The binder covered a largely helical surface of the P27 family phage terminase small subunit from Thioalkalivibrio thiocyanodenitrificans, where charged and hydrophobic side chains lay together, flanked by loops from both ends of the chain. All structures and binding outcomes here were computed predictions, not measurements.

Target sequence: MKNRFAPPETLAAPEADIFVRLRDDFDIQDAPGLVLLHQLCRAHQLAREAREIVAREGLVVDGKAHPLLATIRDAEKQLAATMRQMNFDVEPLQAVGRPPMVA

Starting antibody Fv: VH: EVQLVESGGGLVKPGGSLRLSCAASGFTLSDYYSNWVRQAPGKGLEWVGRIRRKDSGGPTDYAAPVKGRFTISRDDSKNTLYLQMNSLKSEDTAVYYCTTLGYDDETSDRVNYWGQGTLVTVSS VL: QSVLTQPPSVSGAPGQRVTISCTGSSSNSGGDLLVYWYQQLPGTAPKLIIYGNNKRPSGVPDRFSASKSGPSASLAITGLQAEDEADYYCQSLDLSSFYEDVFGTGTKVTVL

Numbering is sequential along each chain. Binder residues are marked VH or VL, and unmarked residues are the target's.

Step 1 was VH Y103D/R110H with VL L95H. VH Tyr103 had rested against Arg4 and Asp24 and hydrogen-bonded to Asp27, VH Arg110 had formed a salt bridge with Asp25, and VL Leu95 had grazed Ile18 and His44. When these substitutions were applied, predicted binding went down sharply. No reliable pose emerged. Adding an acid and removing a positive charge beside the target's aspartates probably both hurt.

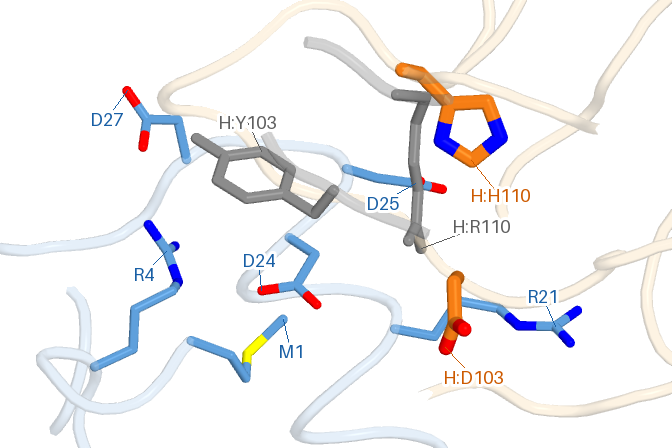
VH Y103D/R110H laid onto the earlier pose, with old side chains gray, new ones orange and target residues, including Arg4, Asp24, Asp25 and Asp27, blue. Dashes in these pictures mark polar contacts in a single prediction; the description keeps to bonds found in a majority of the models.

Step 2 paired VH S56G with VL Y51R. VH Ser56 had no lasting contact, while the framework residue VL Tyr51 lay against Asp25. The computed consequence was much worse binding. The complex could not be placed with confidence, hinting that a positive charge near the acidic patch was no automatic replacement for a ring.

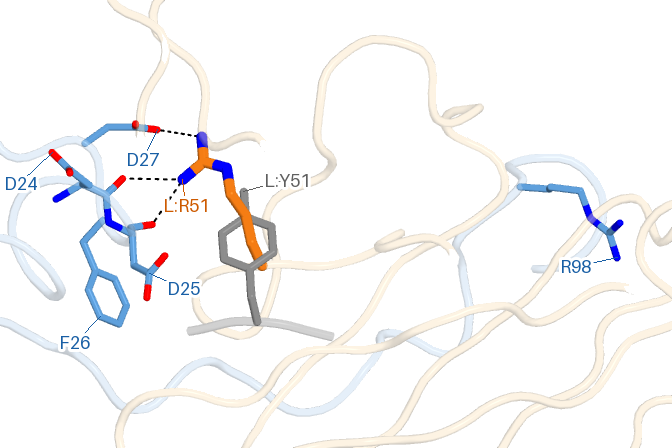
VL Y51R with target Asp24, Asp25, Phe26, Asp27 and Arg98.

Step 3 combined VH D55K with VL S29G/F98I. Only VL Phe98 had steadily touched the target, at His44 and Arg48. The variant was predicted to perform worse than the baseline. VL Ile98 met Pro14, Ile18 and His44, while VH contacts with Ala13 and Val20 disappeared. The smaller, branched side chain may have seated the binder less well.

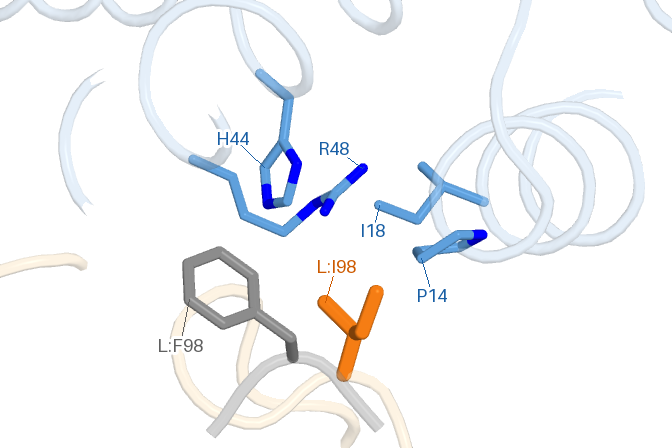
VL F98I with target Pro14, Ile18, His44 and Arg48.

Step 4 was VL R56S/L93R. VL Arg56 had no regular partner, and VL Leu93 brushed Ile18 and Arg21. Following the substitutions, modelled binding was greatly reduced. The pose was uncertain, but repulsion between VL Arg93 and target Arg21 was a plausible cause.

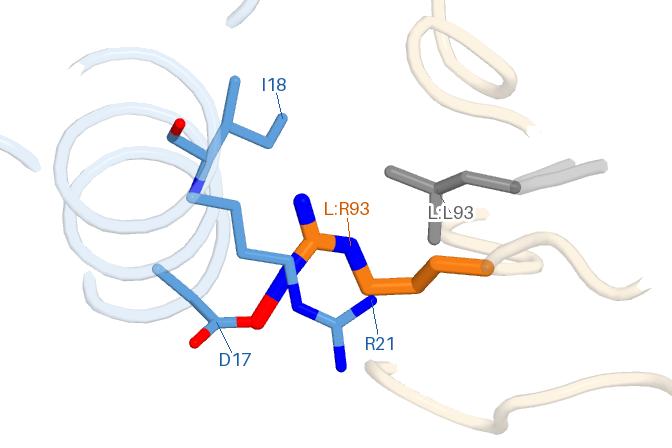
VL L93R with target Asp17, Ile18 and Arg21.

Step 5 joined VH S108G to VL Y99D. VH Ser108 had skimmed Asp27, and VL Tyr99 had leaned on Pro14. In the prediction, the pair likely tied with the baseline, which remained the starting design. VH Gly108 stayed in slight contact and VL Asp99 let go of Pro14, suggesting that this packing was dispensable.

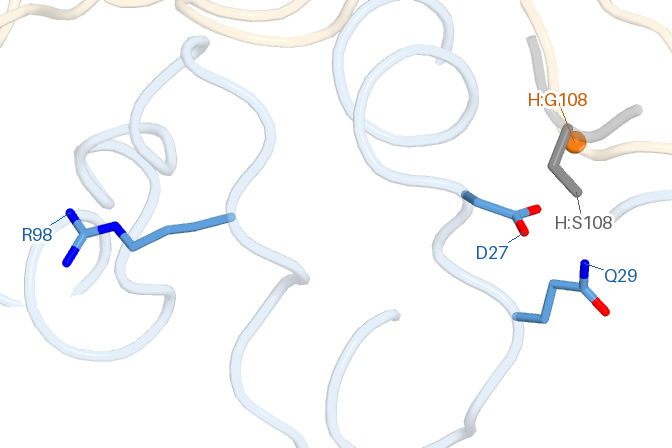
VH S108G with target Asp27, Gln29 and Arg98.

Step 6, VL G31R/S96L, changed residues that had no persistent contacts. The pair helped predicted binding and became the baseline. VL Leu96 lightly touched His44 and Leu79, while VL Arg31 found no partner. The pose shifted, bringing VL Tyr36 and VL Leu93 against Arg21 and VL Phe98 onto Ile18, at the cost of the salt bridge from VL Asp101 to Arg21. This reseating may have mattered more than the leucine's own contacts.

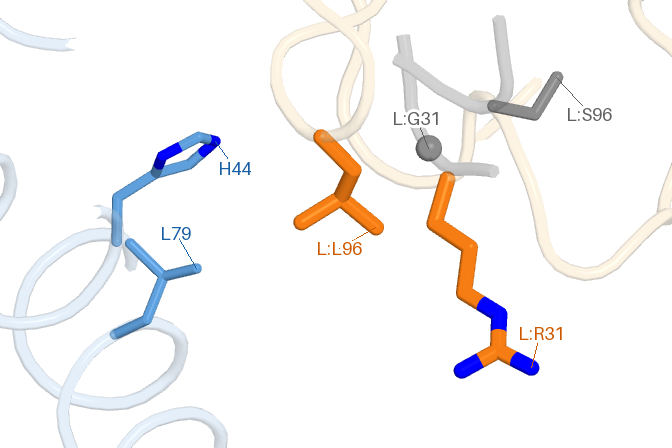
VL G31R/S96L with target His44 and Leu79, the old binder laid onto the new pose.

Step 7 was VH R52Q with VL G52R/N53Q. VH Arg52 had formed a salt bridge with Asp17, VL Gly52 had grazed Asp25 and Phe26, and VL Asn53 had hydrogen-bonded to the Phe88 backbone. With these applied, computed binding went down. VL Arg52 pressed against Asp25 and Phe26 and bonded to the Asp25 backbone, but the Asp17 bridge and Phe88 bond were gone, and VL Lys55 left Phe26. The losses apparently outweighed the gains.

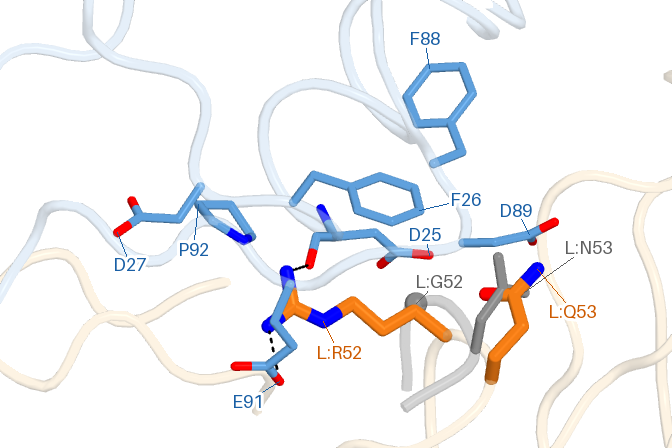
VL G52R/N53Q with target Asp25, Phe26, Phe88 and Asp89.

Step 8 combined VH S108G with VL K55R/Y99D. VH Ser108 had brushed Asp27 and Gln29, VL Lys55 had lain against Phe26, and VL Tyr99 against Pro14. The predicted result was improved binding, and all three were kept. VL Arg55 held Phe26 and also reached Pro92, Gly97 and Arg98, hydrogen-bonding to the Gly97 backbone. Since the other two substitutions had tied on the earlier baseline, arginine's longer reach and broad guanidinium group were the likeliest explanation.

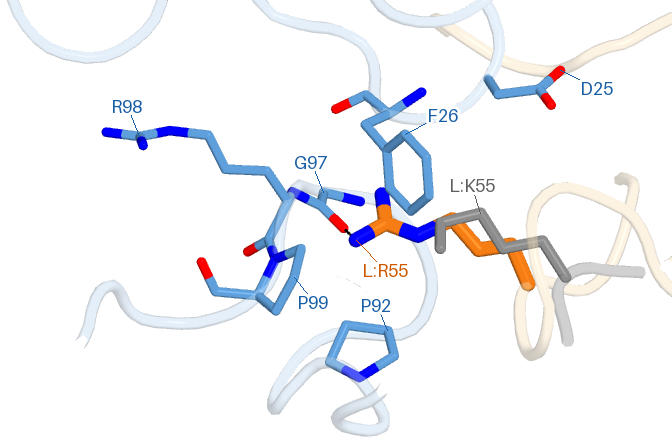
VL K55R with target Phe26, Pro92, Gly97 and Arg98.

Step 9 paired VH R110W with VL L34M. VH Arg110 had formed salt bridges with Asp24 and Asp25, and VL Leu34 had nestled among Arg21, Leu22 and Phe26. The modelled variant performed far worse than the baseline. No dependable pose remained. Tryptophan could not supply the charge pairing, and flexible methionine may have fitted the leucine's niche poorly.

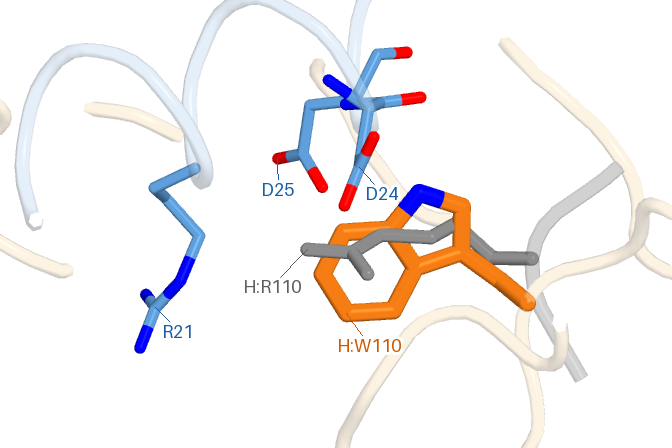
VH R110W with target Arg21, Asp24 and Asp25.

Step 10 was VL D32E/Y36F/N53G. VL Asp32 had just reached Met83, VL Tyr36 had hydrogen-bonded to Arg21 and Asp25, and VL Asn53 to the Phe88 backbone. Afterward, predicted binding was severely reduced. The binder had no well-defined placement, possibly because phenylalanine and glycine lacked the hydroxyl and amide behind those bonds.

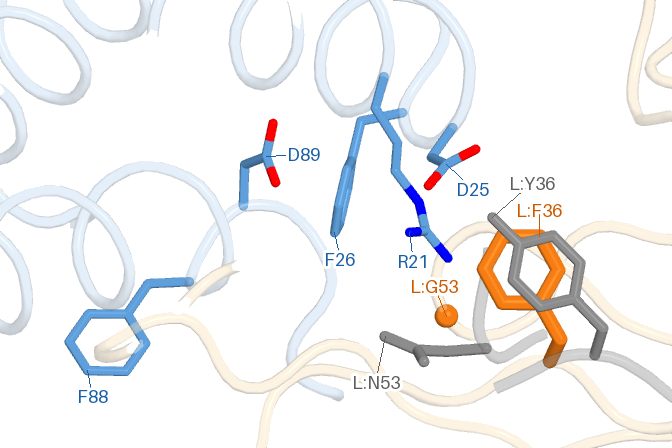
VL Y36F/N53G with target Arg21, Asp25 and Phe88.

Step 11, VH Y32D/N112D, replaced residues without steady target partners. In the prediction it likely won against the baseline, and it was carried forward. VH Asp112 made no lasting contact and VH Asp32 sat near the like-charged Asp24, so their own contacts did not explain the gain. Elsewhere, VH Tyr103 and VH Asp105 engaged Lys2, while VL Arg55 lost its Gly97 bond.

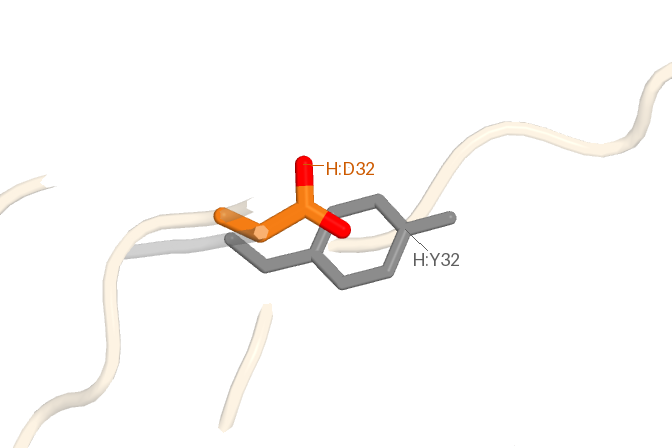
VH Y32D, with no target residue close enough to be drawn.

Step 12 joined VH R52L to VL F98Y. VH Arg52 had paired with the charge of Asp17, and VL Phe98 had covered Asp17, Ile18 and Arg21. Together they helped computed binding and entered the baseline. VH Leu52 settled against Ala13 and Asp17, with VH Ser56 and VH Pro59 also meeting Ala13. VL Tyr98 lay over Pro14 and Ile18 and hydrogen-bonded to Asp17. Its hydroxyl may have compensated for Asp17's lost salt bridges while the VH loop gained nonpolar contact, though neither substitution was tested alone.

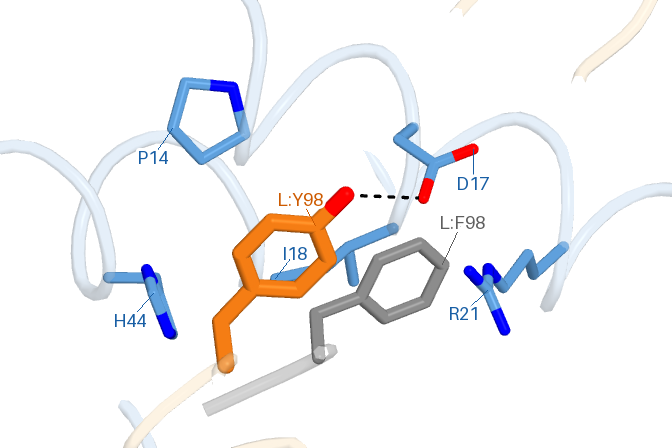
VL F98Y with target Pro14, Asp17, Ile18 and Arg21.

Step 13 was VH R53H with VL G52D. VH Arg53 had rested on Pro7, and VL Gly52 had skimmed Asp25, Phe26 and Phe88. Once these were applied, expected binding fell steeply. No trustworthy pose was found. A carboxylate crowded beside Asp25 was a reasonable suspect, although histidine might also have fallen short of Pro7.

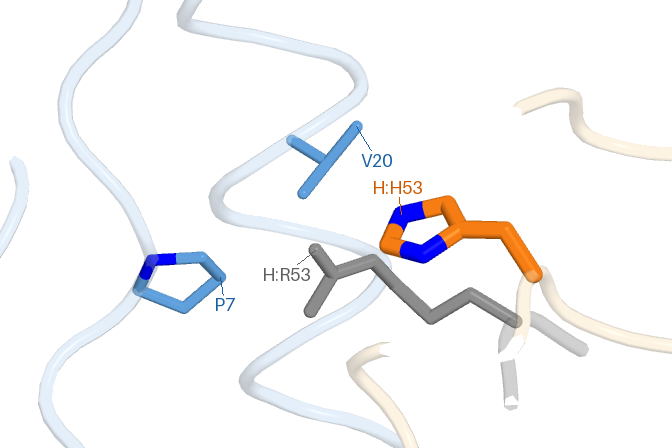
VH R53H laid onto the earlier pose, with target Pro7 and Val20.

Step 14 combined VH Y33R/L101P with VL Y98D. VH Tyr33 had leaned on Arg21, VH Leu101 had grazed Asp25, and VL Tyr98 had engaged Pro14, Asp17 and Ile18. The modelled consequence was weaker binding. VH Arg33 formed a salt bridge with Asp17 but lay beside the positive Arg21, VH Pro101 had no steady contact, and VL Asp98 paired with target Arg51. The new bridges seemingly did not repay the lost aromatic packing.

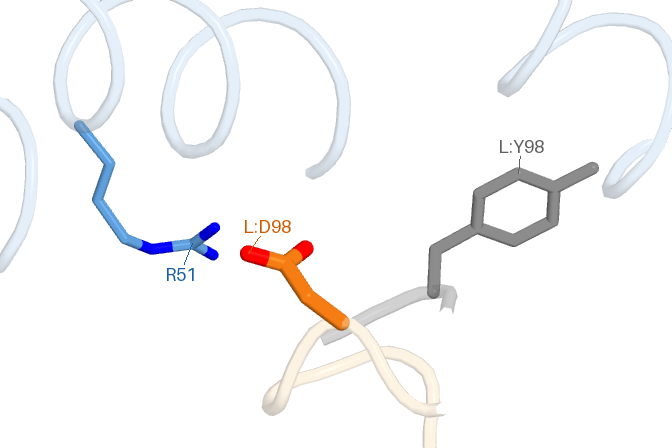
VL Y98D with target Arg51, the old binder laid onto the new pose.

Step 15 paired VH L101D with VL N53S. VH Leu101 had lightly touched Asp25, and VL Asn53 had hydrogen-bonded to Asp89 and the Phe88 backbone. The variant was predicted to perform far worse than the baseline. VH Asp101 found no partner, VL Ser53 made only glancing contacts, and the pose shifted, costing VH its packing with Pro7 and Ala13. Serine was perhaps too short for the bonds, and Asp25 may have repelled the new acid.

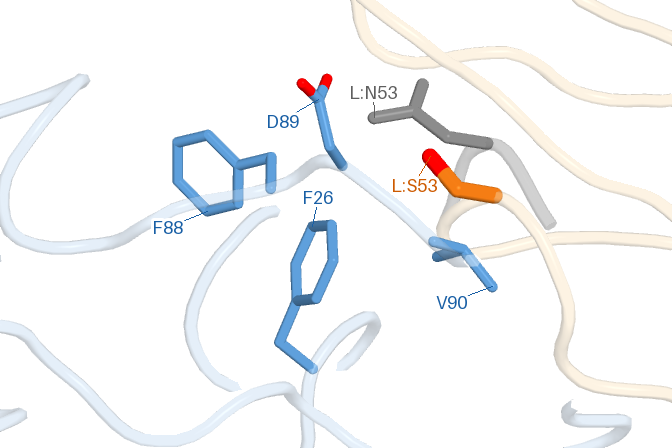
VL N53S with target Phe26, Phe88, Asp89 and Val90.

The best design came from step 12 and carried VH Y32D/R52L/S108G/N112D and VL G31R/K55R/S96L/F98Y/Y99D. Its interface was confidently modelled, and its predicted binding was far better than that of the starting design.

Final sequence: VH: EVQLVESGGGLVKPGGSLRLSCAASGFTLSDDYSNWVRQAPGKGLEWVGRILRKDSGGPTDYAAPVKGRFTISRDDSKNTLYLQMNSLKSEDTAVYYCTTLGYDDETGDRVDYWGQGTLVTVSS VL: QSVLTQPPSVSGAPGQRVTISCTGSSSNSGRDLLVYWYQQLPGTAPKLIIYGNNRRPSGVPDRFSASKSGPSASLAITGLQAEDEADYYCQSLDLLSYDEDVFGTGTKVTVL

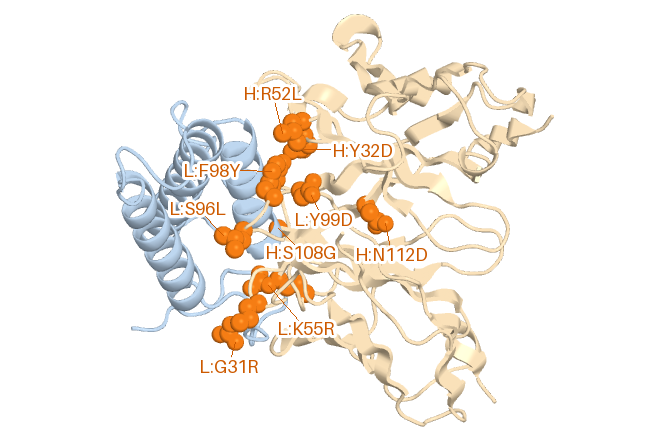
The final complex, with the target pale blue, the binder pale orange and side chains that differ from the start as orange spheres.

For this target, the predictions favored meeting the acidic patch of Asp24, Asp25 and Asp27 with arginine at VH 110 and tyrosines at VH 103, VL 36 and VL 51. They favored leucines at VL 34 and VL 93 around Arg21, and leucine at VH 52 together with tyrosine at VL 98 along the helix from Ala13 to Ile18. The target's C-terminal loop was best served by a hydrogen-bonding asparagine at VL 53 and a long arginine at VL 55. Because substitutions came in groups, these individual preferences remained inferences. The predictions disfavored combinations that put acids at VH 101, VH 103 or VL 52, added arginine beside Arg21, enlarged VL Gly52, or removed the ring at VL 98, even where new salt bridges formed.